Fitting an antibody to a charged face of a FadR/GntR regulator

How does an antibody grip a surface where acidic and basic side chains crowd around a small hydrophobic patch? Any polar group it buries gives up water and needs a partner in return. This was the problem posed by a FadR/GntR family transcriptional regulator from Burkholderiales, possibly just one domain of it. Every structure and outcome here was predicted by computer, and none was checked by experiment.

The target sequence was: MAFPRLHTPPTLTDTVAKQLLAEIDAGRVLPGEKLPTETRLAEQFGVSRTVIREAVSRLRQDGIVEARQGSGVFVTGQGGERALRIDAAELS

The starting antibody Fv was: VH: DVKLQESGGGSVKLGGSLKLSCVVSGFSISNEHMSWVRQTPEKRLELVAVIEPDGSKTYYPDNVKGRFTISRDNAENTLYLQMSSLKSEDTALYYCARLGFLAPVFDYWGQGTSVTVSS VL: DIQLTQSPASLAVSLGQRATISCRASQSLEYDGEYDLHWYQHKPGQPPKLLIKYADQLRSGVPARFSGSGSGTDFTLNIHPVEEEDTATYYCQHIYKDTVTFGGGTKLEIK

Computed backbone of the complex, before any changes:
């Protein structure tokens, strides 16, 4: 008897990171522009600030955003190559 | 290459009805908050309606609530505004606009369609 | 409910000079170290155009002669140097939850 294959469900962090990337791809925050603060993002997504921080950290690791000391988190000009790590749990 | 094209404006008598359309190209409205904003003859801008991406929630200011209905057809990439019980203060240039969820600003607008309500 | 009062209602500025447009909110717009106050330009015969987000964040592609400043309840749009194509009505805008408020507009003419 074979067990059915199961996909690992996405974490909340995976879901937020994917949605943030989609917002950037839709042009709602353009390259060189600032993301909302963690507090605003937490309110907007209805999640904890910890979840937001982790999601933003993933986008930073992928080079999609960058922190500028004292100024916030900004969208970079890097596009196109970002998706697979963020989408892995969903098997896009 | 983003275009929002409104249509359906015109002259209508007090108490009448009118349906506006906005055909969008250059992006899919399926994941977007879409809105109607109007400019009065006095050049004031006023929110008229907002609709969530799946149509599950709509928002209206009190002065149009119960008289106007925003709707969307995501398959046709088209936004609508059904206006009923029209009043003279509804005379305006009506814009279709995208309202950002993440950055709550109106970043794309159409050219507008004119509505004149007369006795 | 937050009200936005723009001043002046209209102004005429000589080519190459500075135009200064004010927007006053009935209460502080501060949230988490930012101000939810945005600026739009509406040129005759064109759709409105977003210029500035969050009081001072210039939209990509908007000329650097546009700038925004302010805090709390008092905000300013500056245009320097003013060019002929800047003839337009300028609006400030705030959003809180689902309530959207626009200022009354300021008409700029080049004299």

I mark antibody residues HC for heavy chain or LC for light chain, and unmarked residues belong to the target. Numbering runs sequentially along each chain.

Round one changed LC lysine 53 to arginine and LC tyrosine 54 to glutamine. The lysine had formed a salt bridge with Glu33, and the tyrosine had grazed Arg40. The pair likely left complex formation unaffected and was not kept. The arginine preserved the bridge and added a hydrogen bond to the Lys34 backbone, while the glutamine found no lasting partner. Either positive side chain seemed to suit Glu33.

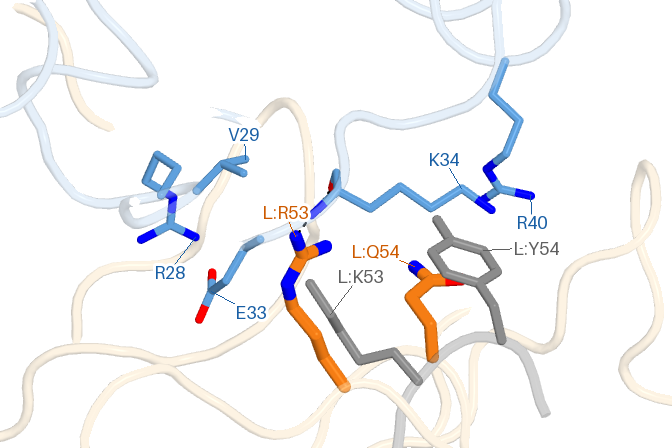
LC lysine 53 to arginine and LC tyrosine 54 to glutamine near Glu33, Lys34 and Arg40, with old side chains gray, new ones orange and target residues blue. The close-ups each come from a single predicted structure, whose polar contacts are dashed; some don't hold up in repeat predictions, and the text doesn't count them.

Round two changed HC leucine 102 to isoleucine and HC alanine 103 to glutamine, both in CDR-H3. The leucine had rested against Leu20, Glu23, Val29, Pro36 and Phe45, and the alanine had brushed Arg28. These substitutions were expected to improve binding and were carried forward. The isoleucine stayed in the hydrophobic patch, now reaching Leu41, while the glutamine lay against Pro36 and hydrogen-bonded to the Lys34 backbone. Either the altered fit or the new polar anchor could have helped.

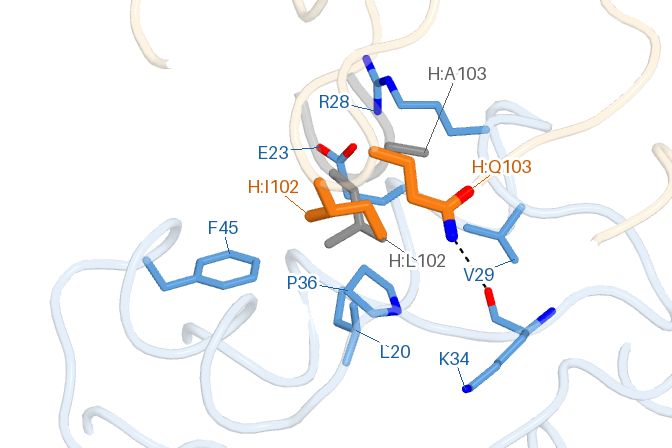
HC leucine 102 to isoleucine and HC alanine 103 to glutamine, with Glu23, Lys34, Pro36 and Phe45.

Round three changed HC phenylalanine 101 to glutamine and LC aspartate 98 to tyrosine. The phenylalanine had touched Glu23, Gln44 and Phe45, its backbone bonded to Gln44, and the aspartate had no regular partner. My guess was that this strengthened binding, and both were kept. The glutamine leaned on Arg28, and HC Ile102 took over the backbone bond to Gln44. The tyrosine stayed clear of the target. The loop may have settled more comfortably, though neither substitution could be credited alone.

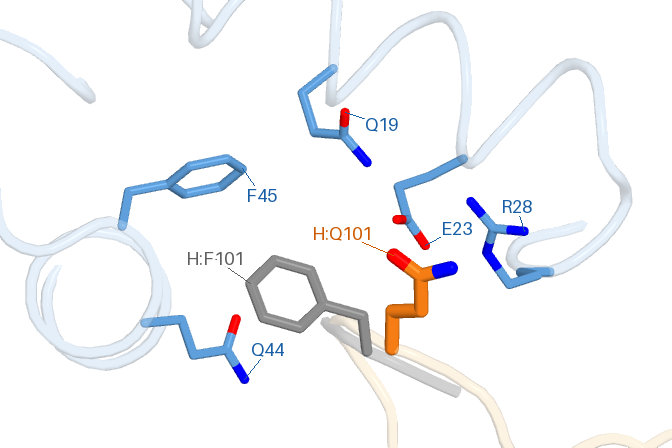
HC phenylalanine 101 to glutamine, with Glu23, Arg28, Gln44 and Phe45.

Round four changed HC isoleucine 102 to serine and LC glutamate 34 to leucine. The isoleucine had filled the hydrophobic patch, and the glutamate, in CDR-L1, had bridged to Lys34 and Arg40. The variant's predicted affinity came out far behind that of the best design so far. The serine hydrogen-bonded to Glu23 but gave up Val29, Pro36 and Leu41, and the leucine merely lay against Arg40. Lost hydrophobic burial and lost charge pairing were both plausible causes.

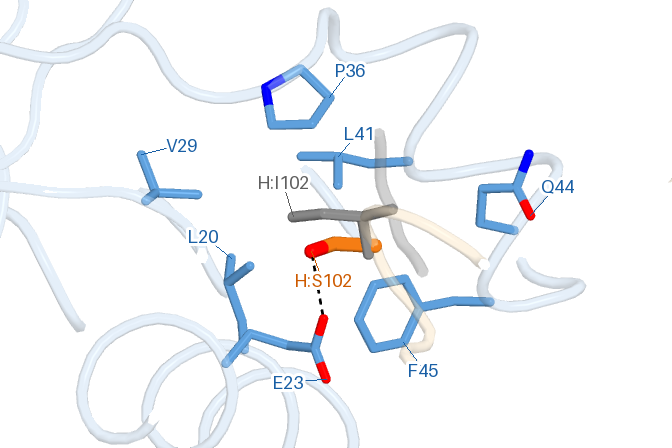
HC isoleucine 102 to serine, with Glu23, Val29, Pro36, Leu41 and Phe45.

Round five changed HC tyrosine 108 to phenylalanine and LC glutamate 34 to methionine. The tyrosine had no persistent contact, while the glutamate had its two salt bridges and touched Thr37. This mutant was predicted to bind much less avidly than the best design so far. The methionine touched Thr37 and Arg40 and made a backbone bond to the latter, but offered no charge. Since the phenylalanine was a mild change away from the target, I suspected the missing carboxylate.

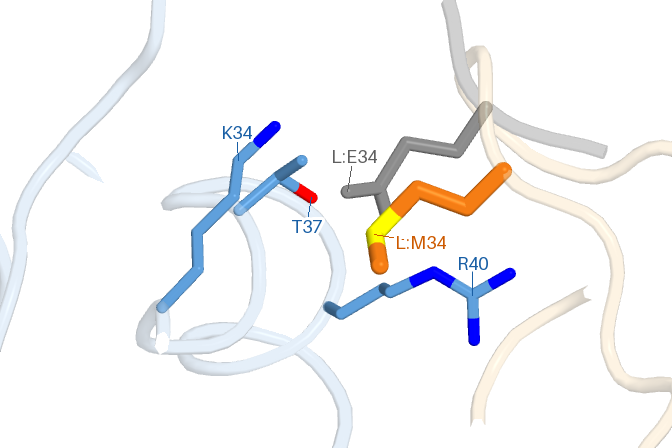
LC glutamate 34 to methionine, with Lys34, Thr37 and Arg40.

Round six changed LC aspartate 32 to arginine and LC glutamate 34 to tyrosine. The aspartate had hydrogen-bonded to Thr37 and Thr39, beside the glutamate's salt bridges. If tested, this variant would be expected to fall far behind the best design so far. The antibody adopted a different pose, with the arginine bridging to Asp25 and the tyrosine against Gln19 and Ala22. Trading two acids for a base and a ring probably spoiled the loop's match to Lys34 and Arg40.

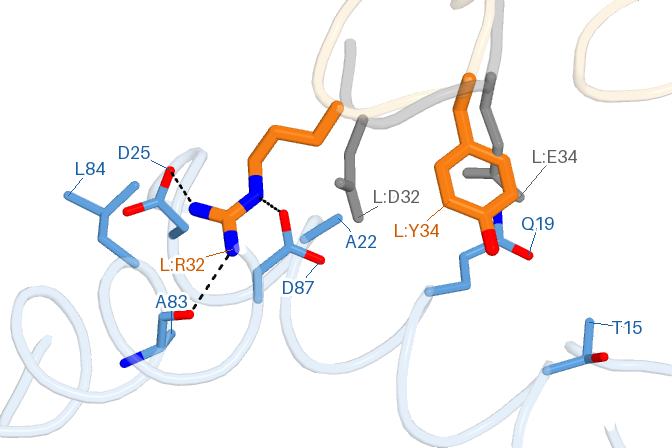
LC aspartate 32 to arginine and LC glutamate 34 to tyrosine near Gln19, Ala22 and Asp25, with the old binder laid onto the new pose.

Round seven changed LC tyrosine 31 to histidine and LC serine 60 to alanine. The tyrosine had lain against Arg40 and hydrogen-bonded to Glu43. The serine had touched Leu30 and Glu33, bonding to the Pro31 backbone and, through its own backbone, to Glu33. Complex formation was likely unaffected, and neither was kept. The histidine retained both partners, and the alanine lost only the Pro31 bond, suggesting that the serine hydroxyl was dispensable.

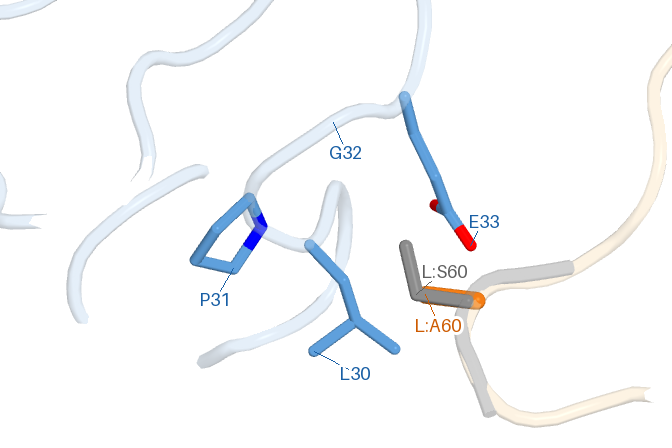
LC serine 60 to alanine, with Leu30, Pro31 and Glu33.

Round eight changed LC aspartate 32 to glycine and, again, LC serine 60 to alanine. The aspartate had engaged Thr37 and Thr39, and the serine Leu30, Pro31 and Glu33. The pair was expected to leave binding as it was, so the design stood. The glycine bonded to Thr37 through its backbone, the alanine behaved as before, and LC Glu34 lost its bridge to Lys34. Apparently neither that bridge nor the aspartate side chain was essential.

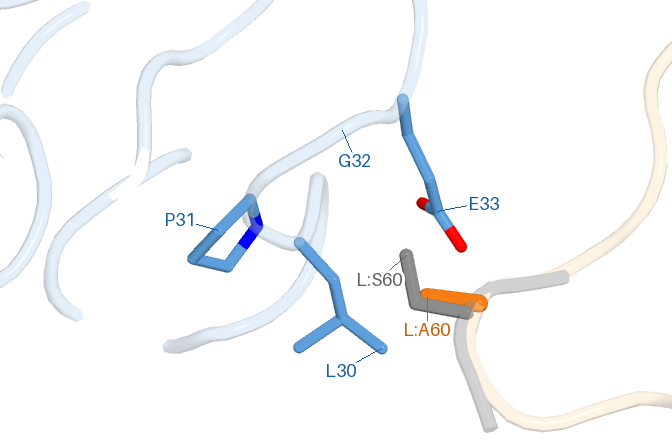
LC serine 60 to alanine in this variant, beside Leu30, Pro31 and Glu33.

Round nine changed HC asparagine 31 to serine and LC aspartate 36 to glycine. The asparagine had skimmed Arg28, and the aspartate had formed a salt bridge with Arg40. My guess was that this weakened binding greatly. The serine gained a backbone bond to Arg28, HC Gln101 shifted from Arg28 to Glu23, and the glycine made no contact. Depriving Arg40 of an acid seemed the likeliest cause, although the rearrangement around Arg28 may have contributed.

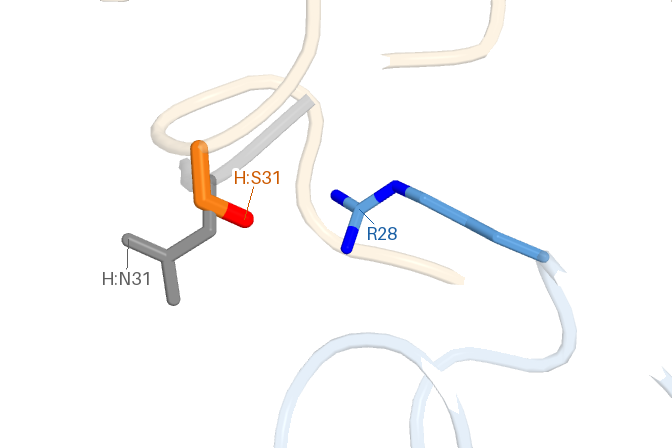
HC asparagine 31 to serine, with Arg28.

Round ten changed HC aspartate 107 to isoleucine and LC aspartate 32 to glycine. The former had only fleeting contact with Gly27 and Arg28, and the latter had bonded to Thr37 and Thr39. Computed affinity came out far behind that of the best design so far. The isoleucine pressed against Arg28, displacing HC Gln101, and HC Arg98 swapped its bond to the Ala26 backbone for a bridge to Glu23. Because the glycine had been tolerated earlier, I suspected the isoleucine. The aspartate may have organized the base of CDR-H3.

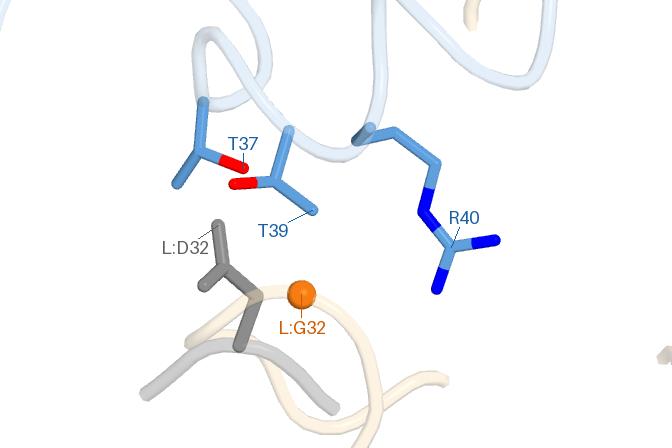
LC aspartate 32 to glycine, with Thr37, Thr39 and Arg40.

Round eleven changed HC proline 53 to serine and HC glycine 55 to aspartate, two CDR-H2 residues without lasting target contacts. The mutant was predicted to bind more avidly than the best design so far, and it took that place. Neither new residue engaged the target, so the contacts did not explain the gain.

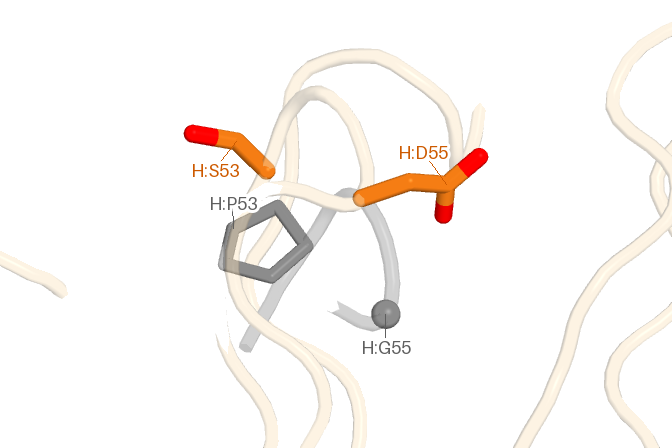
HC proline 53 to serine and HC glycine 55 to aspartate, with no target residue near enough to be drawn.

Round twelve changed HC aspartate 107 to glutamate and LC lysine 53 to proline. The aspartate had sat at the fringe of Gly27 and Arg28, and the lysine had bridged to Glu33. In a test, this variant would be expected to trail the best design so far by a wide margin. The glutamate hardly reached Arg28, the proline abandoned Glu33, and HC Arg98 again lost Ala26. The missing bridge, a backbone strained by proline, or the longer acid could each have been responsible.

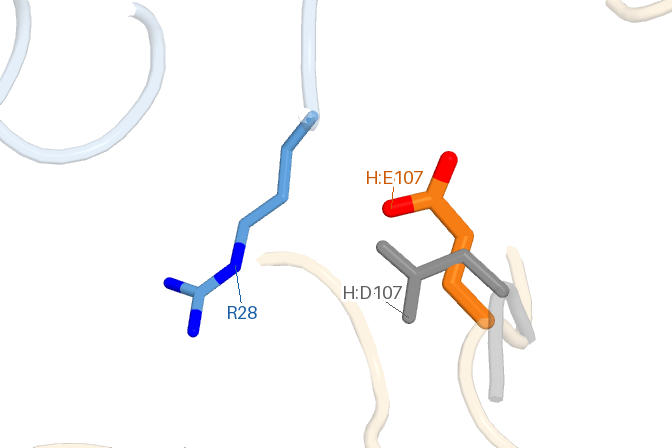
HC aspartate 107 to glutamate near Arg28, with the old binder laid onto the new pose.

Round thirteen changed HC asparagine 31 to glutamine and HC glutamine 101 to lysine. The first had grazed Arg28, and the second had rested on it. The pair likely disfavored complex formation strongly. The new glutamine made a backbone bond to Arg28, while the lysine bridged to Glu23 but brought its positive charge next to Arg28. Repulsion may have outweighed the bridge, though both variants lacking HC Asn31 had now fared poorly.

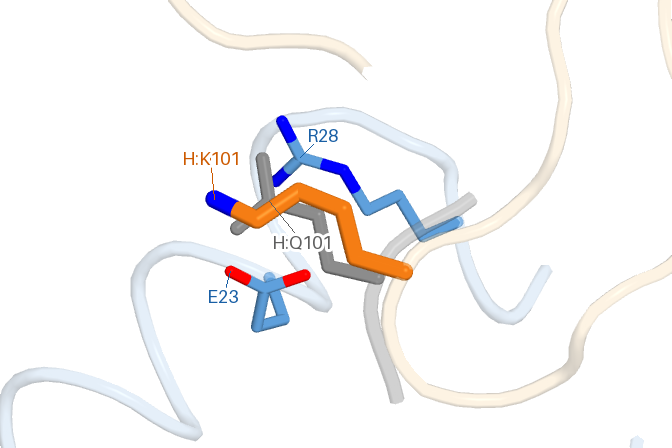
HC glutamine 101 to lysine, with Glu23 and Arg28.

Round fourteen changed HC isoleucine 102 to leucine and HC glutamine 103 to glutamate. The isoleucine had occupied the hydrophobic patch, and the glutamine had bonded to the Lys34 backbone. This was expected to weaken binding sharply. The leucine stayed in the patch, gaining Leu20 and losing Phe45. The glutamate lost the backbone bond and sat near Glu33. I leaned toward blaming the glutamate, which could not donate a hydrogen bond and faced another acid.

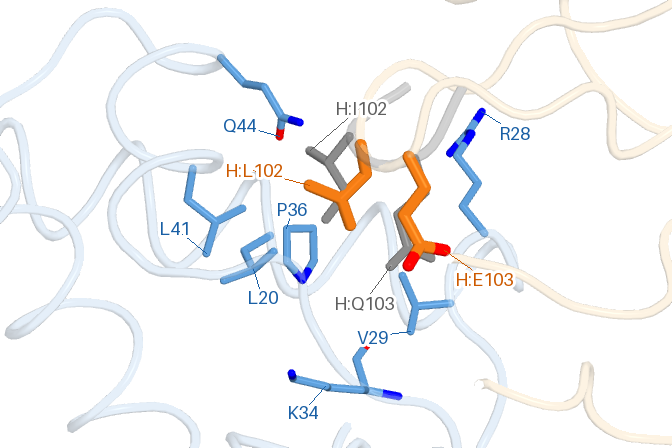
HC isoleucine 102 to leucine and HC glutamine 103 to glutamate, with Leu20, Val29, Lys34 and Pro36.

Round fifteen changed LC tyrosine 31 to histidine and LC leucine 58 to arginine. The tyrosine had contacted Thr39, Arg40 and Glu43, and the leucine had brushed Glu33. My guess was that binding was unchanged, and neither was adopted. The histidine made just a backbone bond to Arg40, the arginine remained peripheral, and LC Glu34 again let go of Lys34. This edge of the interface seemed forgiving.

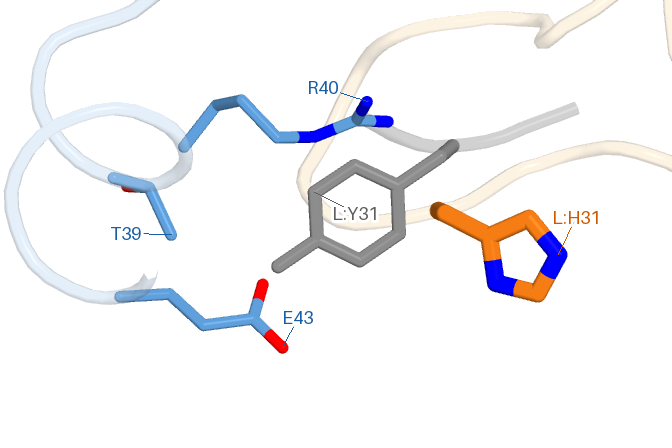
LC tyrosine 31 to histidine, with Thr39, Arg40 and Glu43.

Round sixteen changed HC glycine 26 to aspartate and LC tyrosine 31 to aspartate. The glycine had been out of contact, while the tyrosine had lain along Thr39 and Arg40 and bonded to Glu43. Predicted affinity came out even with the best design so far, which stayed in place. HC Asp26 found no partner. LC Asp31 bridged to Arg40 but sat close to Glu43, so attraction and repulsion may have cancelled.

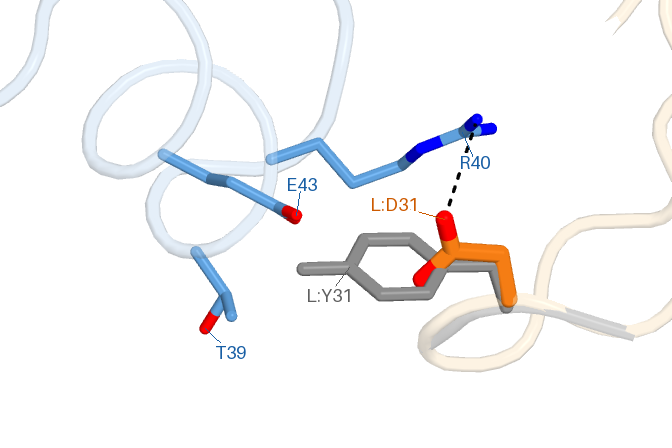
LC tyrosine 31 to aspartate, with Thr39, Arg40 and Glu43.

The best design overall came from round eleven and carried HC Ser53, Asp55, Gln101, Ile102 and Gln103, together with LC Tyr98. It was predicted to bind far better than the start, and its interface was modelled with confidence.

Its sequence was: VH: DVKLQESGGGSVKLGGSLKLSCVVSGFSISNEHMSWVRQTPEKRLELVAVIESDDSKTYYPDNVKGRFTISRDNAENTLYLQMSSLKSEDTALYYCARLGQIQPVFDYWGQGTSVTVSS VL: DIQLTQSPASLAVSLGQRATISCRASQSLEYDGEYDLHWYQHKPGQPPKLLIKYADQLRSGVPARFSGSGSGTDFTLNIHPVEEEDTATYYCQHIYKYTVTFGGGTKLEIK

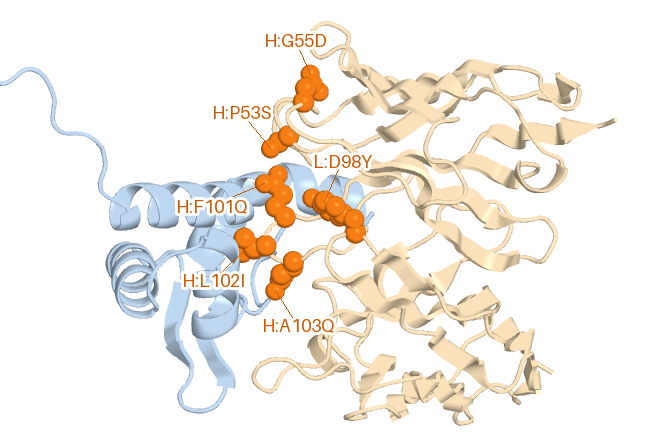
The final complex, with the target pale blue, the binder pale orange and side chains that differ from the start as orange spheres.

So what did this target want? With the caveat that substitutions came in pairs, the predictions favored a branched hydrophobic residue at HC 102, set against Val29, Pro36, Leu41 and Phe45. They favored neutral glutamines on either side, HC 101 against Arg28 and HC 103 bonded to the Lys34 backbone. Around that core they favored matched charges: LC Glu34 and LC Asp36 for Arg40, HC Glu32 for Arg28, and positive residues at LC 53 and LC 59 for Glu33. LC positions 31, 32 and 60 allowed more freedom.

The predictions argued against a small polar residue in the hydrophobic patch, a positive charge at HC 101, a negative one at HC 103, and the removal of either acid paired with Arg40. They also favored leaving HC Asn31 and HC Asp107 alone, however light their contacts looked.